# A nanobody against a helix-turn-helix regulator, mutation by mutation

Our starting design was a nanobody of 113 residues, with all three CDR loops and part of its framework resting against the helices and loops of its target, a helix-turn-helix transcriptional regulator from Microbacteriaceae. Every structure and outcome here was computed, and none was confirmed by experiment.

The target: MSATEATAGTNTIRRSEDLPDWATRDEVAQYTGVAPQTLARWVTEKRGPRVTRFGGRAVRYARTDVLEWIDAQRKASA

The starting nanobody: DVQLQASGGGSVQAGGSLRLSCVASQNISRFVVLGWYRQVPGSQRERVALIIGFLTEYAGSVEGRFTISRDNAKNSIYLQMNNLKPEDSAVYYCRAGSDDDYWGQGTQVTVSS

Predicted starting complex, target first:
Amino acid sequence: MSATEATAGTNTIRRSEDLPDWATRDEVAQYTGVAPQTLARWVTEKRGPRVTRFGGRAVRYARTDVLEWIDAQRKASA
Amino acid sequence: DVQLQASGGGSVQAGGSLRLSCVASQNISRFVVLGWYRQVPGSQRERVALIIGFLTEYAGSVEGRFTISRDNAKNSIYLQMNNLKPEDSAVYYCRAGSDDDYWGQGTQVTVSS
Repeated sequence: MSATEATAGTNTIRRSEDLPDWATRDEVAQYTGVAPQTLARWVTEKRGPRVTRFGGRAVRYARTDVLEWIDAQRKASA
Repeated sequence: DVQLQASGGGSVQAGGSLRLSCVASQNISRFVVLGWYRQVPGSQRERVALIIGFLTEYAGSVEGRFTISRDNAKNSIYLQMNNLKPEDSAVYYCRAGSDDDYWGQGTQVTVSS
């Protein structure tokens, strides 16, 4: 019996430094705690972090856009 | 449409503790910001504690005494308030947000010296 540590790559994104410059929806979901399905729905509703489309179908989120959106959410409308 | 219901306020002597609860009518995992704010009459509502993703932030006046937490299974947000001081007396409001903000109706906390 051997206890081999399963190394499936890092799927936990907790700090802004862990978010790639061009994040997938799943990576944004890991960072924000928001389900990927919700992030996708928000694109249709024209809300949530800004998306960028590559080649017409590849969707990515710039790290700076994600962080900017989060900072805006931090500021409460009183 | 999201409804938030705050509870757990009351009267307590200085040095005491209270635990506030806020139950959401929808799954709280849909929000990027969860928080507690407080307001005394004649003042602006002030931020007390936030959860943003997996990070927590506190007002300096409550750091070390208050703890914000969440329980996704119960759709609930909590504020554990320890070592309460008279200046903590306020109406406390929970917040859930992701572009739009939703607010609870508030729960009164009164701390007597």

Residues are numbered sequentially along each chain, without an antibody scheme. In CDR1, V32 lay against target T32, W69 and Q73. From CDR2, L50, I52 and E57 gathered around target R74, while F54 touched target R14 and G33. In CDR3, R95 hydrogen-bonded to the target backbone and D99 formed a salt bridge with target R47. Framework residues Y37 and W103 rested on target A76. This was our first working design.

## Round 1: D99E

We began by lengthening binder D99 by one methylene. Besides its salt bridge, the aspartate hydrogen-bonded to target W69, Q73 and the G48 backbone. The D99E variant showed essentially unchanged predicted binding and was not kept. Glutamate retained most of those hydrogen bonds, though it only leaned on target R47, suggesting that this salt bridge was dispensable.

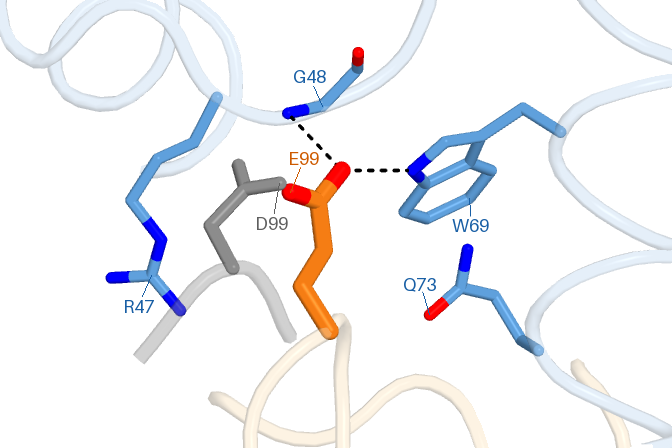
D99E, with the old side chain in gray, the new one in orange, and target R47, G48, W69 and Q73 in blue. Each close-up shows one of several predicted models, with close polar atoms joined by dashes; the text goes by what most predictions agree on, which may be fewer bonds.

## Round 2: S29Y + R95W

Next came two aromatic replacements. Binder S29 had only grazed target G33, whereas R95 bonded to the backbone of target Q73 and R74 and touched A76. With S29Y + R95W, the modelled association seemed to deteriorate, and we dropped the pair. The variant could not be placed reliably. Tryptophan probably could not reproduce arginine's hydrogen bonds, but either mutation could have been responsible.

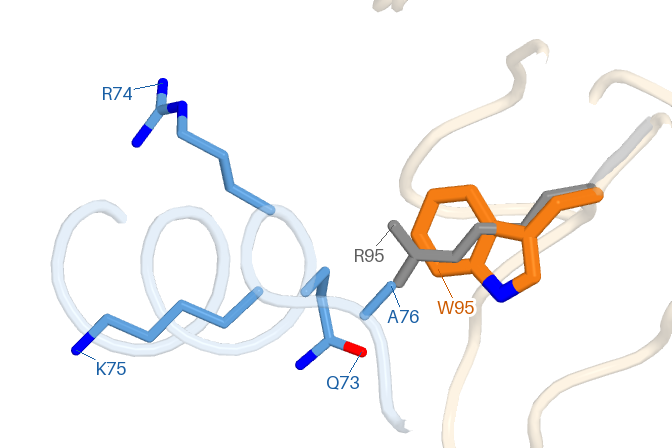
R95W laid onto the earlier pose, with target Q73, R74, K75 and A76.

## Round 3: R30L + R95E

Here the backbone-binding R95 became glutamate, and binder R30, which had no lasting contact, became leucine. Predicted binding after R30L + R95E deteriorated, so both arginines stayed. No trustworthy pose emerged. A carboxylate cannot donate hydrogen bonds to backbone carbonyls, which offers one explanation, although R95 had again changed alongside another residue.

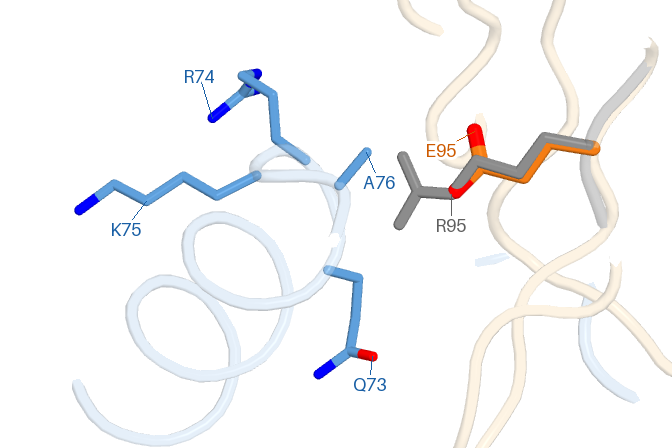
R95E laid onto the earlier pose, with target Q73, R74, K75 and A76.

## Round 4: S98Y

In CDR3, S98 touched target W42 and used its backbone to hydrogen-bond to target R47. Compared with the working design, S98Y was predicted to be about equivalent, and we retained serine. The variant's placement was uncertain, so we could not tell whether the ring had found a partner.

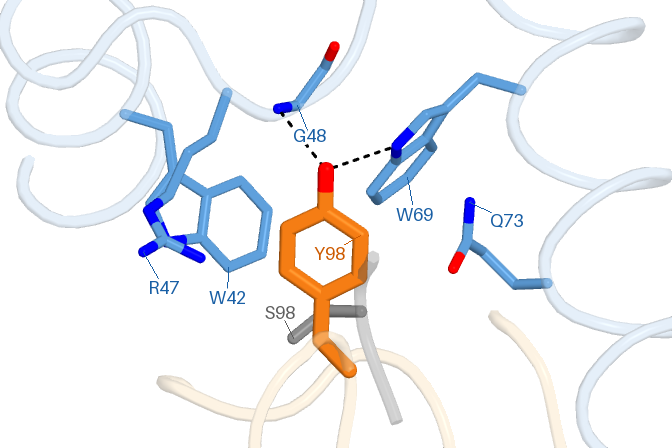
S98Y with target W42, R47, G48, W69 and Q73.

## Round 5: V32W

We then turned to binder V32, nestled against target T32, W69 and Q73. When V32W was introduced into the working design, computed binding weakened, and we set it aside. There was no dependable structure to inspect, but a rigid indole may have been too large for the space around the valine.

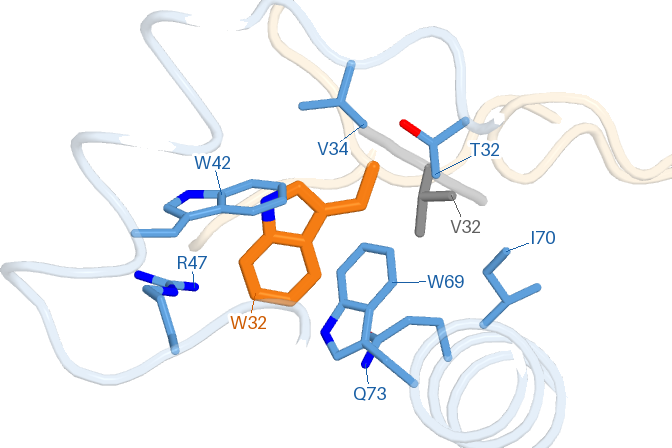
V32W with target T32, V34, W42, R47, W69, I70 and Q73.

## Round 6: G53L

In CDR2, G53 just brushed target Y31 and T32. The prediction was that introducing G53L would weaken binding, so glycine stayed. The pose was unresolved. Leucine may have crowded the target, or the loop may have needed a backbone conformation that glycine adopts more easily.

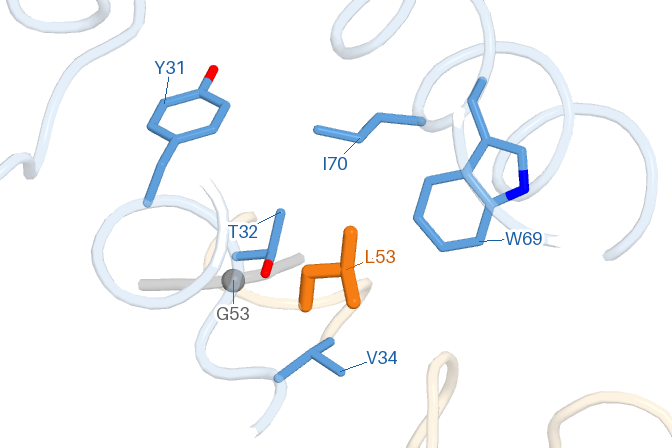
G53L with target Y31, T32, V34, W69 and I70.

## Round 7: E57I

Binder E57 lay along target R74 and formed a salt bridge with it. The E57I variant showed reduced predicted binding and was discarded. Its contacts could not be assigned, but isoleucine offers no charge to an arginine, making loss of the ion pair a plausible cause.

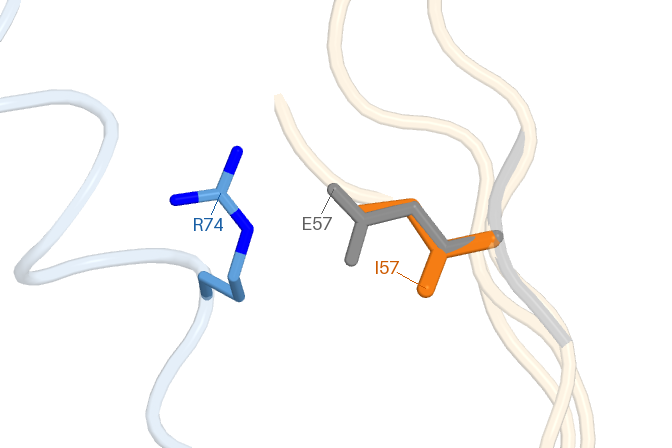
E57I laid onto the earlier pose, beside target R74.

## Round 8: G53H + D99G

This round put histidine at binder G53, near target Y31 and T32, and removed the D99 side chain that engaged target R47, G48, W69 and Q73. With G53H + D99G, the computed association seemed to deteriorate, and neither was kept. No clear pose resulted. Bulk at position 53 would fit the leucine result, although a glycine could also have loosened CDR3.

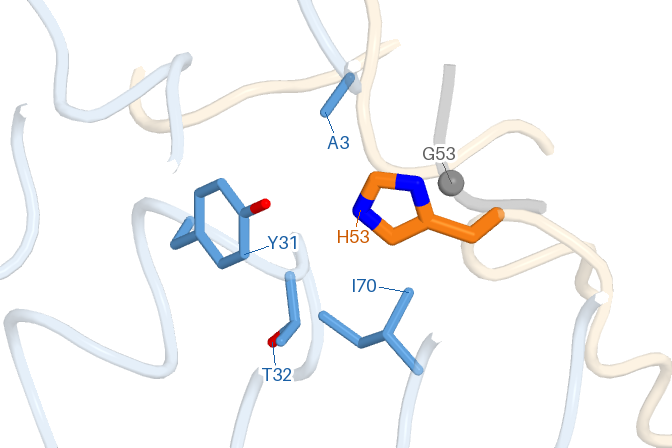
G53H with target A3, Y31, T32 and I70.

## Round 9: E57N + D99N

Two binder acids became neutral amides: E57, the partner of target R74, and D99, the partner of target R47. Modelled binding after E57N + D99N deteriorated, and the working design stood. The complex was too uncertain to read. Asparagine could form neither salt bridge, but this pair alone could not say which loss mattered.

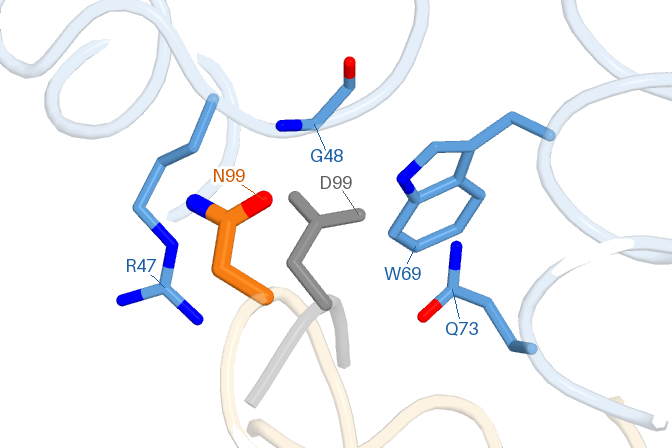
D99N from the double mutant, laid onto the earlier pose with target R47, G48, W69 and Q73.

## Round 10: D99N

Now D99N came alone, removing the charge that faced target R47. Against the working design it was predicted to be equivalent, and it was not adopted. Asparagine still bonded to target W69 and the G48 backbone. Binder S98 lost its hydrogen bond to target R47, but binder D100 gained a salbridge-forming role with that arginine, perhaps compensating. By inference, the previous round's decline owed more to E57N, alone or in combination.

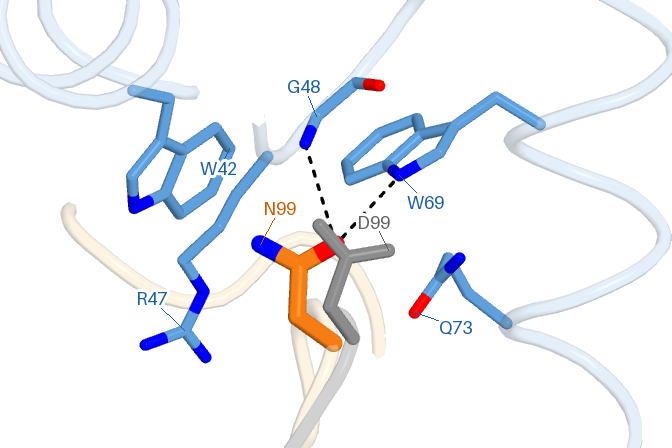
D99N with target W42, R47, G48, W69 and Q73.

## Round 11: V33P

Back in CDR1, V33 rested on target Q73. When V33P entered the working design, predicted binding weakened, so we kept valine. The variant had no well-defined placement. Proline restricts the backbone and removes its amide hydrogen, which may have distorted the segment carrying binder V32.

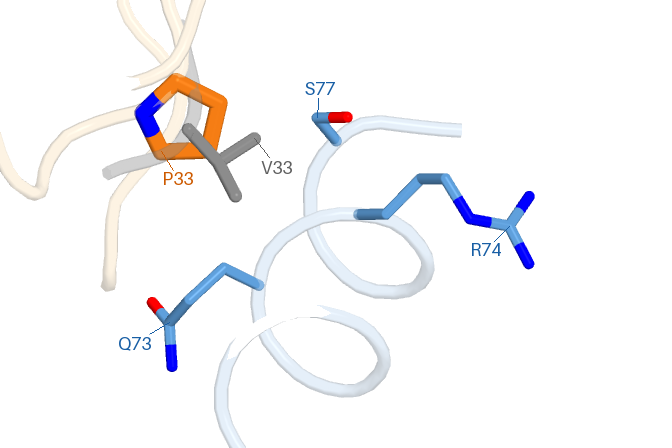
V33P with target Q73, R74 and S77.

## Round 12: V32I

This mutation added one carbon to binder V32, at its contact with target T32, W69 and Q73. The prediction was that V32I would improve binding, and the variant became the working design.

Isoleucine kept those neighbours and also reached target V34 and I70. It probably filled a hydrophobic space that valine underfilled and tryptophan overfilled. The pose shifted too: binder S29 gained a backbone-to-backbone hydrogen bond with target A35, and binder Y37 bonded to the backbone of target S77. Meanwhile binder V33 lost its packing on target Q73, R95 lost its bond to that residue, and binder R30 approached the like charge of target R41.

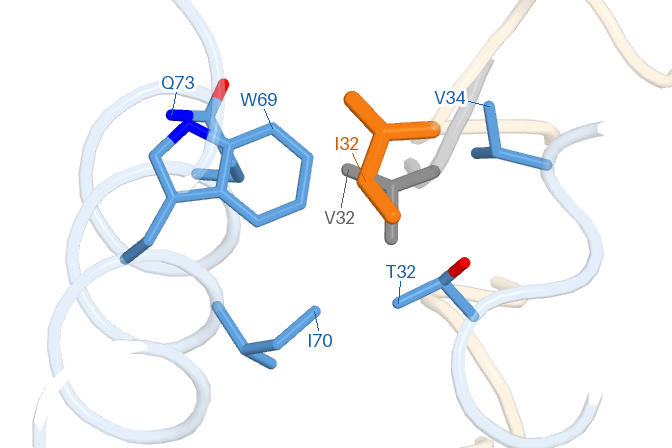
V32I with target T32, V34, W69, I70 and Q73.

## Round 13: G53R + E57D

Binder G53, still skimming target Y31 and T32, became arginine, while E57, paired with target R74, was shortened to aspartate. The G53R + E57D variant showed sharply reduced predicted binding and was dropped. No reliable pose was found. Arginine may have crowded the site, and aspartate may have fallen short of its partner, but the effects could not be separated.

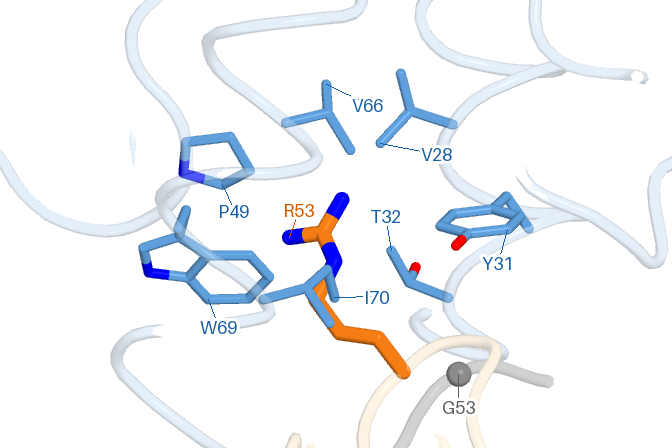
G53R laid onto the earlier pose, with target residues including Y31, T32, W69 and I70.

## Round 14: L55M + D99R

Binder L55 had no consistent target contact, while D99 lay against target R47 in a salt bridge. With L55M + D99R, the modelled association seemed to deteriorate severely, and we kept neither. The geometry was uncertain. Since glutamate and asparagine had been tolerated at position 99, repulsion between arginines seemed likelier than mere loss of the acid, though L55M could have contributed.

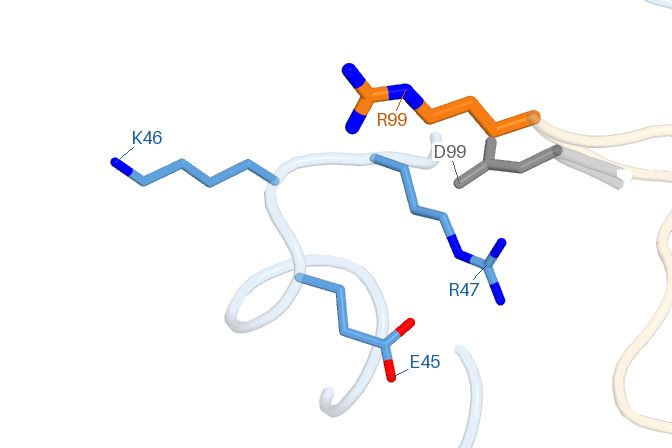
D99R with target E45, K46 and R47.

## Round 15: S29T

Binder S29 now touched target A35, with a hydrogen bond joining their backbones. Predicted binding after S29T improved, and we carried it forward. Threonine made the same contacts, and binder F54 lost one with target Q30, so the contacts did not explain the gain. Possibly the branched side chain steadied CDR1.

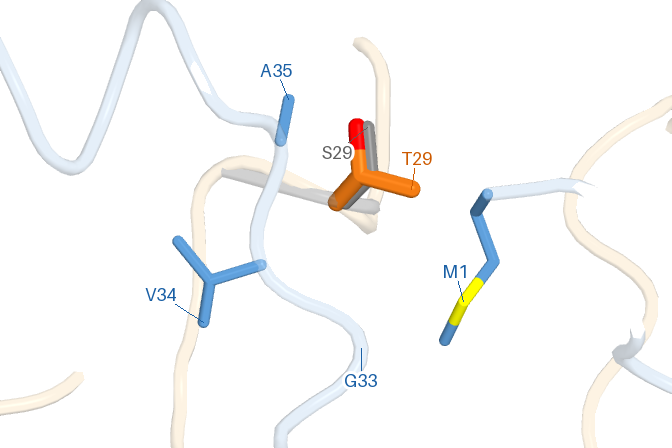
S29T, with the unmutated binder laid onto the variant's pose, near target M1, G33, V34 and A35.

## Round 16: D100H

In this working design, binder D100 formed a salt bridge with target R47. By comparison, D100H was predicted to bind less well, and aspartate stayed. Histidine found no stable partner and the pose moved, bringing binder F54 onto target G33. A mostly neutral ring was probably a poor substitute for an acid beside arginine.

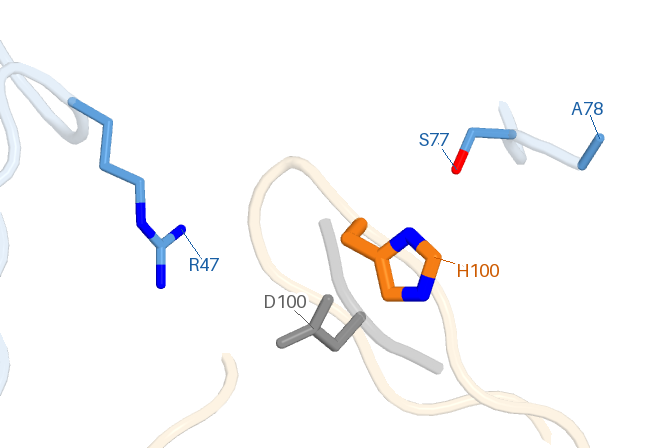
D100H with target R47, S77 and A78.

## Round 17: S98A

By now binder S98 made only glancing contact with target W42, R47 and Q73. When S98A was introduced, computed binding was left essentially unchanged, and we stayed with serine. Alanine lightly brushed target Q73 and S77. Together with the tyrosine result, this suggested that the side chain here mattered little.

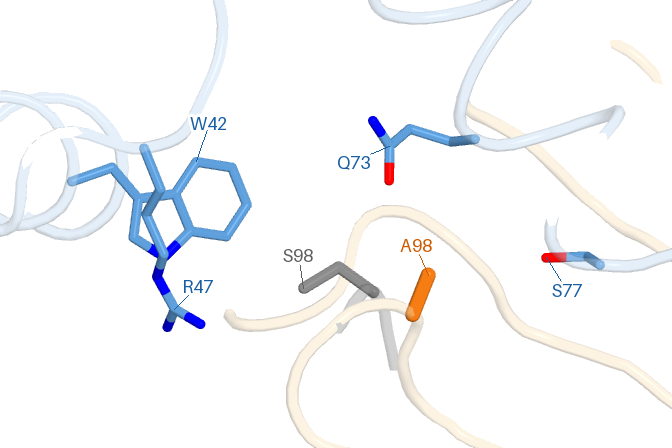
S98A with target W42, R47, Q73 and S77.

## Round 18: L50P

At the start of CDR2, L50 leaned on target S77. Introducing L50P was expected to weaken binding, and it was not retained. Proline made no sustained contact, the pose shifted, and binder R95 lost a hydrogen bond to target S77, although binder F54 gained contact with target T32 and G33. Lost packing or a disturbed backbone could each have accounted for the decline.

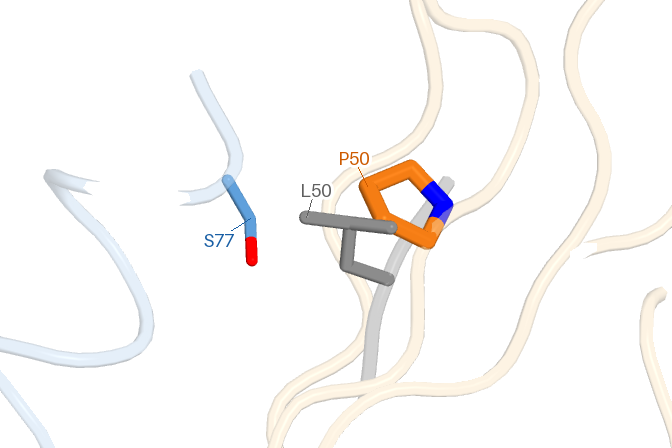
L50P beside target S77.

## Round 19: V33Y + F54Q

Binder V33 scarcely reached target Q73 and S77, while F54 lay against target R15 and Y31. The V33Y + F54Q variant showed improved predicted binding and became the working design.

Tyrosine settled against target Q73 and S77. Glutamine touched target R14 and Y31 and hydrogen-bonded to the backbone of Q30 and Y31, which a phenyl ring cannot do. As the pose shifted, the binder's own framework R47 bonded to target S77 and the R74 backbone, binder I52 reached target I70, and binder R95 gave up a bond to target S77. Longer reach and new polar bonds may both have helped, but neither mutation was tested alone.

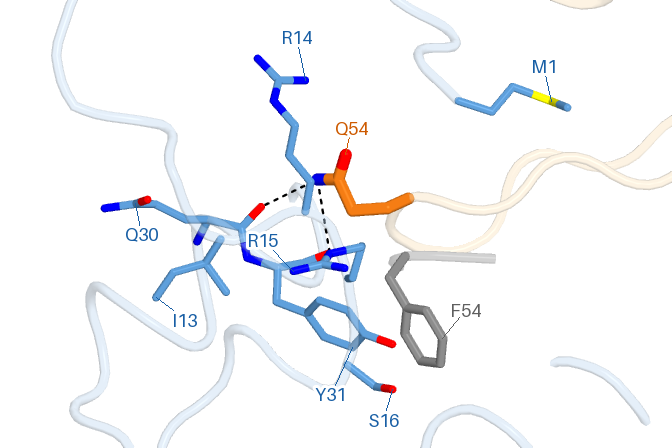
F54Q with target residues including R14, R15, Q30 and Y31.

## S29T + V32I + V33Y + F54Q

The best design carried these four mutations. Its predicted binding was far better than that of the start, and its interface was modelled with confidence.

Its sequence: DVQLQASGGGSVQAGGSLRLSCVASQNITRFIYLGWYRQVPGSQRERVALIIGQLTEYAGSVEGRFTISRDNAKNSIYLQMNNLKPEDSAVYYCRAGSDDDYWGQGTQVTVSS

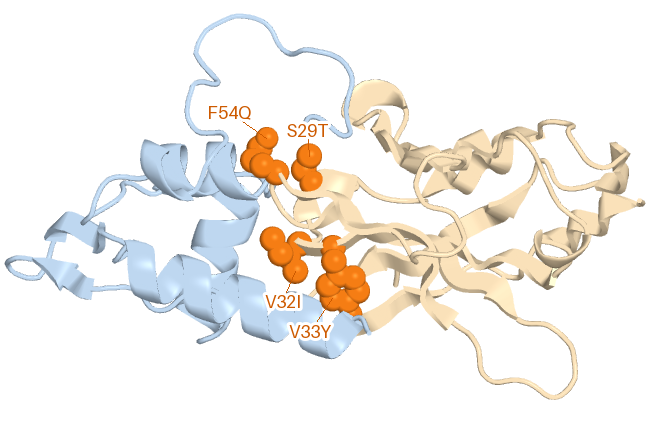
The whole final complex, with the target in pale blue, the binder in pale orange, and side chains that differ from the start as orange spheres.

So what did this target want from a binder? The predictions favored a medium-sized hydrophobic residue at binder position 32, with isoleucine fitting against target T32, V34, W69 and Q73. Around it, they favored threonine at 29 beside target A35, and the combination of tyrosine at 33 for packing with glutamine at 54 for bonds to the target backbone.

They also favored acids opposite the target's arginines: binder E57 for target R74, and binder D100, accompanied by D99, for target R47. Binder Y37, R47 and R95 supplied hydrogen bonds around target R74 and S77, though none was mutated alone. Binder position 98 tolerated both small and large side chains, and 99 accepted glutamate or asparagine in the starting design.

The predictions argued against tryptophan at binder position 32, bulk in place of G53, proline at 33 or 50, and loss of the acid at 57 or 100. More tentatively, because the evidence came from paired mutations, they also argued against replacing binder R95 or putting a positive charge at 99.